Client: RuvC from Bdellovibrionales presents an exposed strand edge beside a helix rich in charged side chains. How can a minibinder satisfy those polar groups and still cover the greasy patches between them?

Consultant: We can compare candidates, with one caveat. Every structure and effect here comes from a prediction model, and no binding has been measured.

Client: The target sequence is: MIILGIDPGSRFLGYGVVSVQGTKMTPIDYGVLKFDPDVPLSERLQSIGLGVRELFDRYKPEHLSLEKIFLGKNADSAFKMGHARGVVIYESLLANCKVYEYATRVVKKGITGNGGAEKEHVRLVVRNMLQIGPVKSLDASDALAMACFHATQLRMIDLKQRSKQQELA

The 85-residue starting binder is: ERERLVRELEELRRERKRRRLEVEGLEVLVEFTGPDDPSPDPDYVEATVYIRFGNRSLTQYSENPGMTAEEVAERLERLARYMQQ

Folding the sequences together gives this model.
């Protein structure tokens, strides 16, 4: 199974691609999409969509692991992130990729044991889990963390899906 | 044309260079670099793709060293088609 993790943003979008077989996680690719901050948000959203579409076409992930929106200290930034996030979800559904959403604190707790963990600590743990060298971008690291956390949830998701199908049948 | 693009990208990748190219009518900038730190893998290459269309731009930076010239060519052609839609 291929999982795509995304750390959405209107200027920087982190992505992480992980292959999962049983309990084994193999990193496929990770990096950052950057968009021009000097163009209007509407034009940036098109670039976000095109960039993300290329990721879906290239890696053909079965599941998308996406961070839930948190309305923090700046409503304008949260609003722009919501737009970017909406584009990502739209492209995922066009690619027949199932969307799973996780709160940042839940992901941090699942990865490090501490829901308030610093980003650097999360990056260190992700590197160890995937057996990879330094990850230069924190956006890429956060996206990998989203993918890795989702991978740890696959058994519970599968059990829930089977129970629901039996109930409806 | 794909074959010609791939040969050019193979040269850039091997030499760790950057070059402006025209792909399906769009100007792109492709850059291949080695690691910032010393690396035990001499074949490690990072790829950065900069695509411009009108006043829009998209930069993709991959940290995974496995990207081949063929994969970069496919990416460039796909993105160029998308940018023209």
């Amino acid at each position: 199974m291929i999982i795509l993790g995304i750390d959405p943003g209107s200027r920087f979008l982190g992505y992480g691609v992980v292959s999962v077989q049983g309990t084994k996680m193999t990193p496929i690719d990770y990096g950052v999409l950057k968009f021009d901050p000097d163009v209007p948000l509407s034009e940036r959203l098109q670039s976000i969509g095109l960039g993300v579409r290329e990721l879906f076409d290239r890696y053909k992930p079965e599941h998308l692991s996406l961070e839930k929106i948190f309305l923090g200290k700046n409503a304008d930034s949260a609003f722009k992130m919501g737009h970017a996030r909406g584009v990502v979800i739209y492209e995922s559904l066009l690619a027949n990729c199932k969307v799973y959403e996780y709160a940042t604190r839940v992901v941090k707790k699942g990865i490090t044991g501490n829901g308030g963990a610093e980003k650097e600590h999360v990056r260190l743990v992700v590197r160890n889990m995937l057996q990879i060298g330094p990850v230069k971008s924190l956006d890429a690291s956060d996206a990998l963390a989203m993918a890795c956390f989702h991978a740890t949830q696959l058994r519970m998701i599968d059990l829930k899906q089977r129970s629901k199908q039996q109930e409806l049948a | 044309e794909r074959e010609r693009l791939v040969r050019e990208l193979e040269e850039l990748r091997r030499e760790r260079k950057r070059r402006r190219l025209e792909v399906e009518g769009l100007e792109v900038l492709v850059e291949f670099t080695g690691p910032d730190d010393p690396s035990p893998d001499p074949d490690y290459v990072e790829a950065t793709v900069y695509i411009r269309f009108g006043n829009r731009s998209l930069t993709q930076y991959s940290e995974n060293p496995g990207m081949t010239a063929e994969e970069v060519a496919e990416r460039l052609e796909r993105l160029a088609r998308y940018m023209q839609q």

How do they meet?

Consultant: The binder's fourth strand pairs with the target's edge, through backbone hydrogen bonds to Y30, V32 and K34. Its second helix lies against the target helix carrying E54, D57 and R58.

Client: The first step combines R56E and S62A in the binder's fourth strand. R56 packs against and hydrogen-bonds to target Q46, while S62 hydrogen-bonds to target D29. What happens?

Consultant: The pair is predicted to be deleterious, and the model no longer places the binder with confidence. Alanine has no hydroxyl to donate, and glutamate reverses the charge at 56. Either could be responsible.

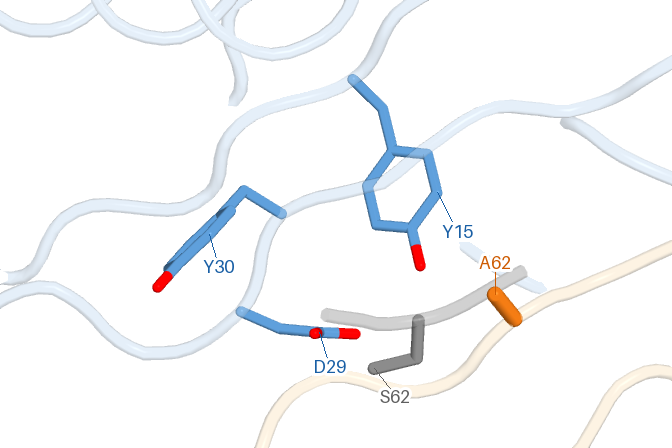
S62A laid onto the earlier pose near target Y15, D29 and Y30, with the old side chain gray, the new one orange and target residues blue. Each close-up shows one of several predicted models, with close polar atoms joined by dashes; the description keeps to bonds found in a majority of the models.

Client: What about M83E? This methionine in the binder's second helix only grazes target L50.

Consultant: It scores below the baseline, still our starting design, and the docking becomes uncertain. A carboxylate is probably a poor neighbor for leucine, even where contact is light.

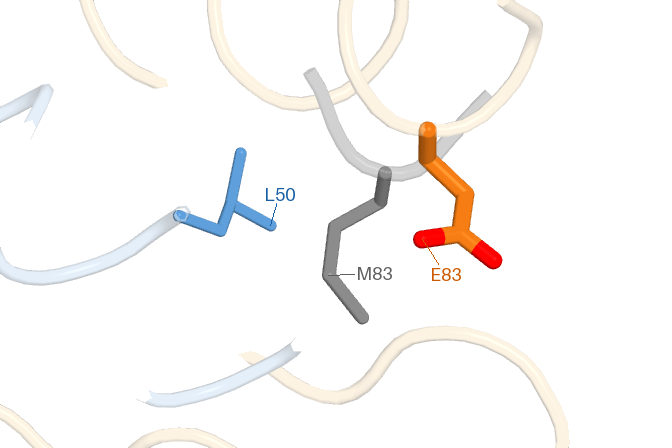
M83E beside target L50.

Client: Next is E63L, in the loop after the pairing strand. E63 pairs its backbone with target Y30, rests against Y30, V135 and K136, and hydrogen-bonds to the backbone of K136 and S137.

Consultant: That is predicted to be deleterious, with no reliable placement. Leucine offers packing surface but cannot accept hydrogen bonds through its side chain, so it likely leaves the target loop unanchored.

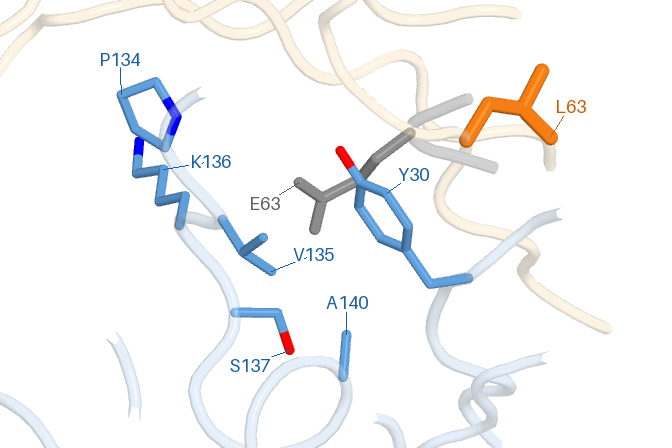
E63L with target Y30, V135, K136 and S137.

Client: And Y61A? The binder's Y61 makes a backbone pairing with target V32.

Consultant: It scores far above the baseline and replaces it. Alanine keeps the pairing, while binder R52 gains a salt bridge to target D36 and binder L58 reaches target L33. The tyrosine ring had no evident packing partner on the target, so removing its bulk may let the strands settle together.

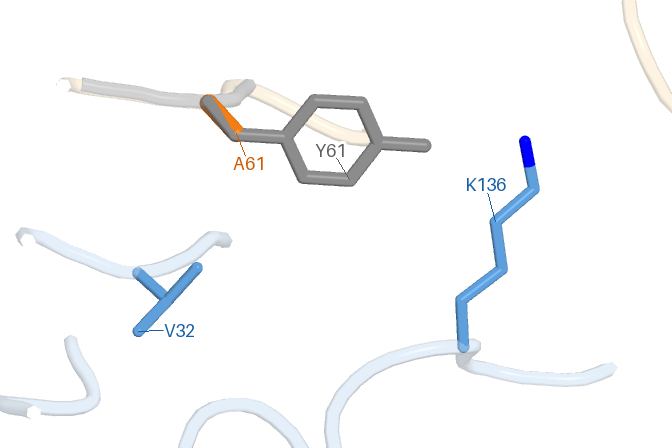
Y61A near target V32 and K136.

Client: What does R52H do, given that salt bridge from the binder's third strand to target D36?

Consultant: It is predicted to be strongly deleterious. Histidine makes no lasting target contact, and two other links disappear: the binder's own D36 to target K136, and binder E71 to target R58. Shorter and mostly uncharged, histidine is a poor stand-in for arginine, though the lost bridge may not be the whole explanation.

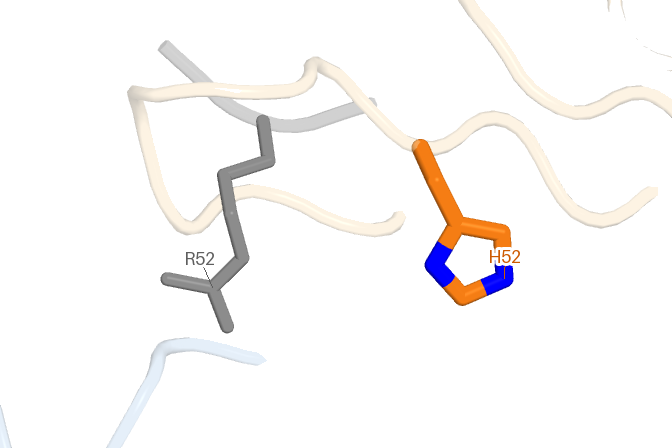
R52H, with the old binder laid onto the new pose and no target residue near enough to draw.

Client: Consider Y82E in the second helix. Y82 lies against target L50, R53 and E54 and hydrogen-bonds to D57.

Consultant: This scores far below the baseline, and no trustworthy pose emerges. Tyrosine supplies a broad ring and a hydroxyl donor. Glutamate gives up both and would bring negative charge close to the target's E54 and D57, which probably repel it.

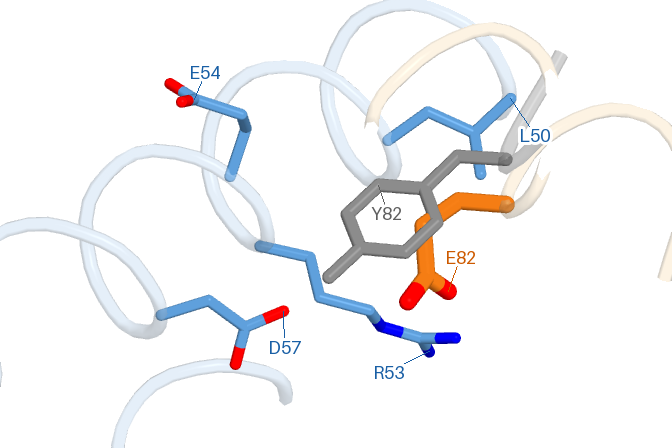
Y82E among target L50, R53, E54 and D57.

Client: How about L58V? In the pairing strand, L58 touches target L33, F35 and G51.

Consultant: It is predicted to be beneficial and joins Y61A in the baseline. Valine retains L33 and F35 but leaves G51. Binder Q60 gains a hydrogen bond to target Y15, and binder R78 settles against target R58. Valine's branched shape favors strands, which may explain the gain. The salt bridges from binder R52 and D36 both vanish, so neither appears essential.

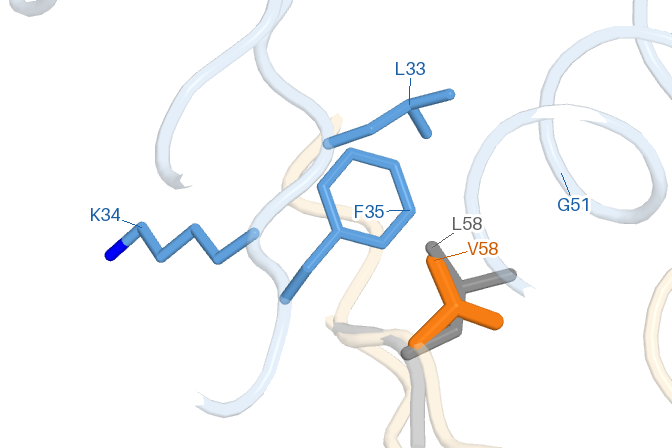
L58V near target L33, K34, F35 and G51.

Client: Now take R56Q with Q60F. Binder R56 still contacts target Q46, and binder Q60 packs against target Y15 and L33, hydrogen-bonding to Y15.

Consultant: Together they score below the baseline. Q56 keeps Q46 and adds hydrogen bonds to target S47, while F60 keeps L33 but loses Y15. Binder N55 also parts from target V39. Losing the arginine's charge or the Y15 contact could matter, but this step cannot separate them.

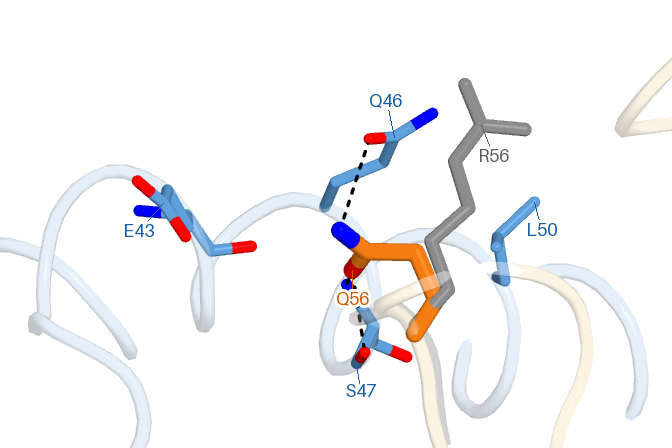
R56Q near target E43, Q46, S47 and L50.

Client: What of S62N on its own? The binder's serine hydrogen-bonds to target D29.

Consultant: The prediction is strongly deleterious. Asparagine keeps D29 and adds a hydrogen bond to target Y15, yet binder N55, E71 and R75 lose contacts with target V39, R58 and E54, respectively. The larger side chain may nudge the binder out of position. Binder R52 regains its bridge without rescuing the design.

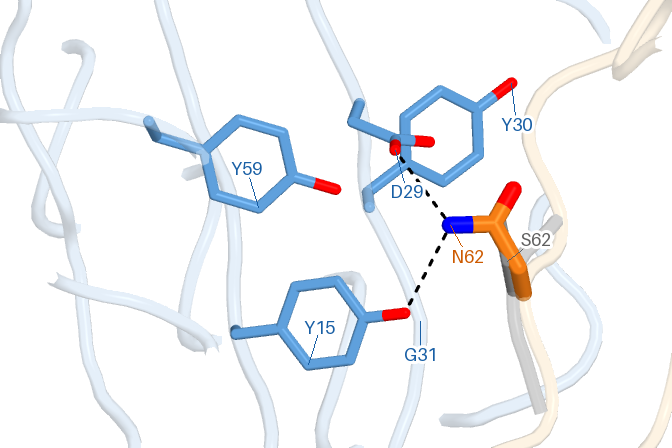
S62N among target Y15, D29, Y30 and Y59.

Client: R20P lies in the binder's first strand, where the arginine has no persistent target contact. How does it fare?

Consultant: It scores far below the baseline. Proline makes no steady contact either, but binder Q60 switches from target Y15 to E54, and binder R75 loses its bridge to E54. Proline lacks a backbone NH and restricts the chain, so it plausibly distorts the sheet that supports the interface.

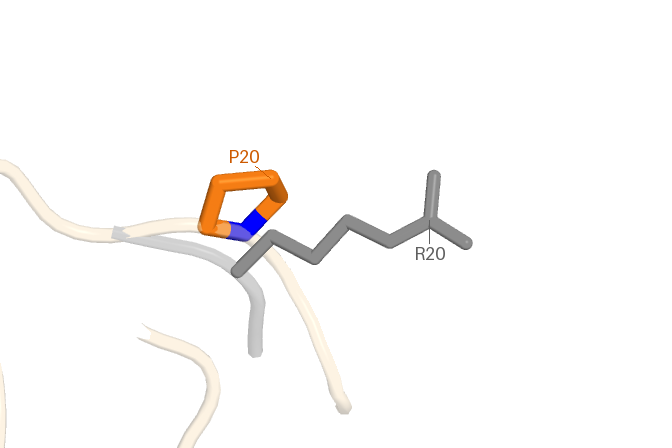
R20P, with no target residue near enough to draw.

Client: And E71A in the second helix? Binder E71 hydrogen-bonds through its backbone to target R58.

Consultant: It is predicted to be neutral, so the baseline keeps E71. Alanine makes the same bond, which is presumably why the side chain can go.

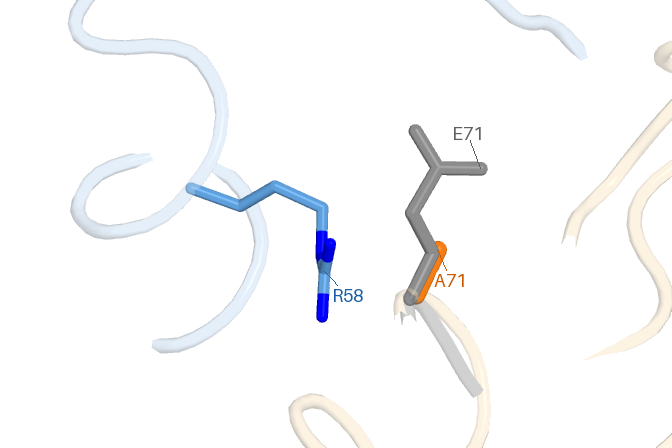
E71A beside target R58.

Client: Another step pairs E46Y with Q60I. E46, in the binder's third strand, forms a salt bridge with target K136. Q60 has its hydrogen bond to target Y15 and its packing on Y15 and L33.

Consultant: The combination scores above the baseline, and both mutations carry forward. Y46 only brushes K136, while I60 packs on Y15 and L33 without the hydrogen bond. Binder R78 also loses its bridge to target E54. A strand-favoring, hydrophobic isoleucine may suit this patch, but neither mutation can be credited alone.

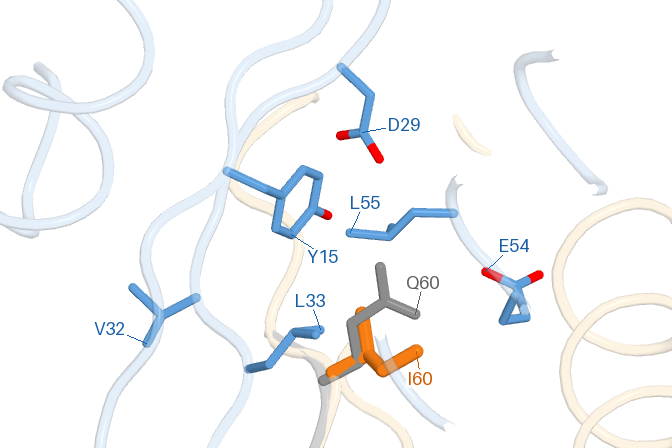
Q60I near target Y15, L33, E54 and L55.

Client: What about E63V? The binder's glutamate still pairs with target Y30 and holds the target loop from V135 to S137.

Consultant: It is predicted to be strongly deleterious, leaving the binder without a dependable pose. Valine, like leucine, has no polar tip. Both results suggest that the carboxylate's hydrogen bonds to the loop backbone matter.

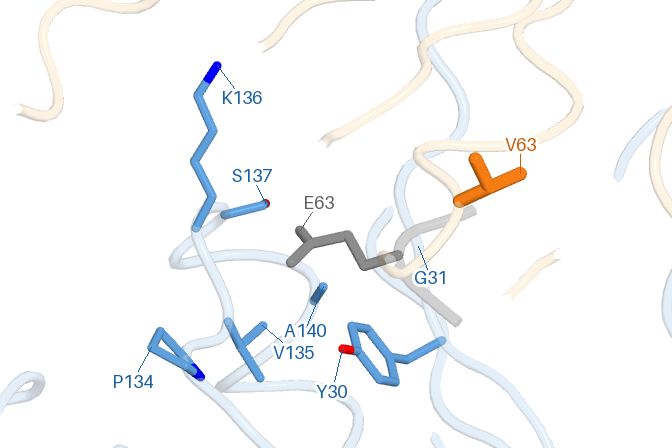
E63V with target Y30, V135, K136 and S137.

Client: Suppose we make I60F, where the binder's isoleucine rests on target Y15 and L33.

Consultant: It scores about level with the baseline, so I60 stays. The ring keeps both partners and reaches target E54 and L55, apparently to no net advantage. This hints that R56Q was the trouble in the earlier pair, although the surrounding sequence has since changed.

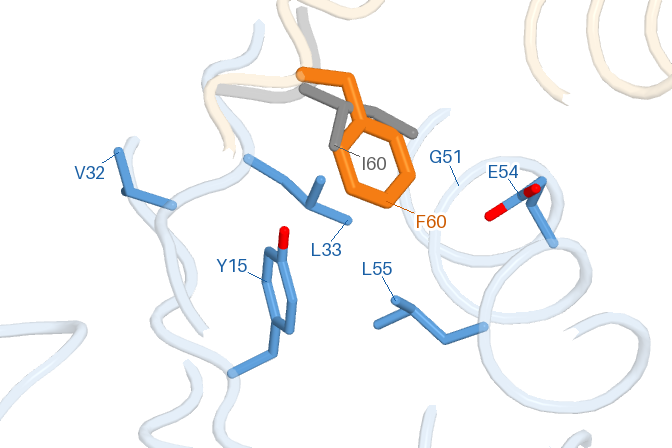
I60F among target Y15, L33, E54 and L55.

Client: And R78I? In the second helix, binder R78 sits close to the like charge of target R58.

Consultant: That is predicted to be neutral and is not kept. Isoleucine removes the like-charge pairing and packs on target E54, while binder Y82 loses its contact there. These shifts may simply cancel.

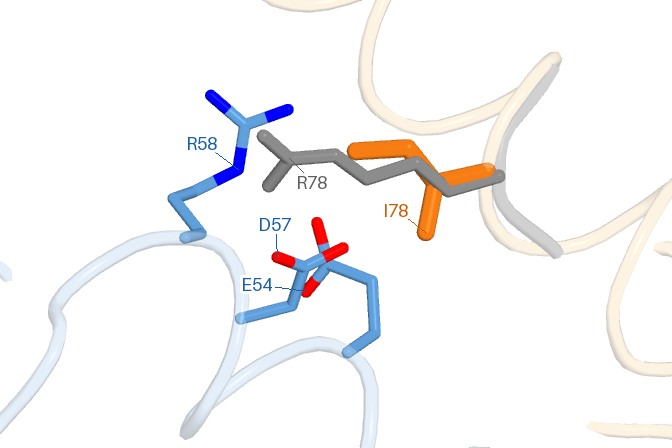
R78I near target E54, D57 and R58.

Client: Which design comes out best overall?

Consultant: The one carrying E46Y, L58V, Q60I and Y61A. It scores far above the start, and its interface is predicted with confidence.

Its sequence is: ERERLVRELEELRRERKRRRLEVEGLEVLVEFTGPDDPSPDPDYVYATVYIRFGNRSVTIASENPGMTAEEVAERLERLARYMQQ

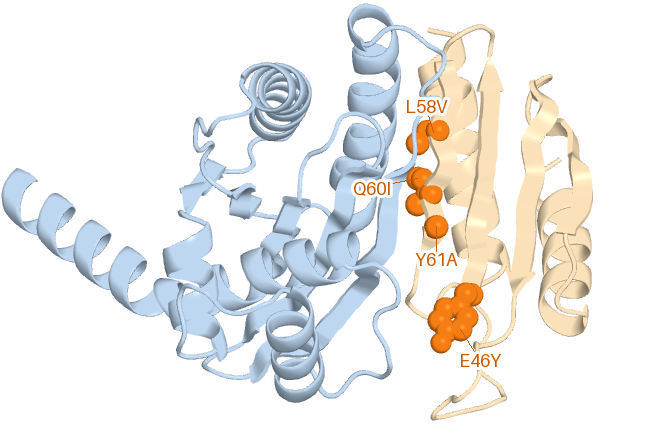
The final complex, with the target pale blue, the binder pale orange and side chains that differ from the start as orange spheres.

Client: So what does this target want from a binder?

Consultant: The predictions favor a strand whose backbone at binder positions 59, 61 and 63 pairs with target K34, V32 and Y30. They prefer alanine to tyrosine at 61 and valine to leucine at 58, beside target F35. Position 60 accommodates isoleucine or phenylalanine against target Y15 and L33.

Among the binder's polar residues, they favor a small serine at 62 for target D29 and glutamate at 63 for the backbone of target K136 and S137. Arginine is the safer choice at 52 and 56, although the evidence at 56 comes only from paired mutations. On the helix, they favor Y82 across target L50, R53, E54 and D57, with nonpolar M83 beside L50. Positions 71 and 78 look more tolerant.

The models argue against glutamate at binder positions 82 and 83, aliphatic residues at 63, asparagine at 62 and proline at 20 in the supporting sheet. Extra contacts alone are no sign of a better predicted design.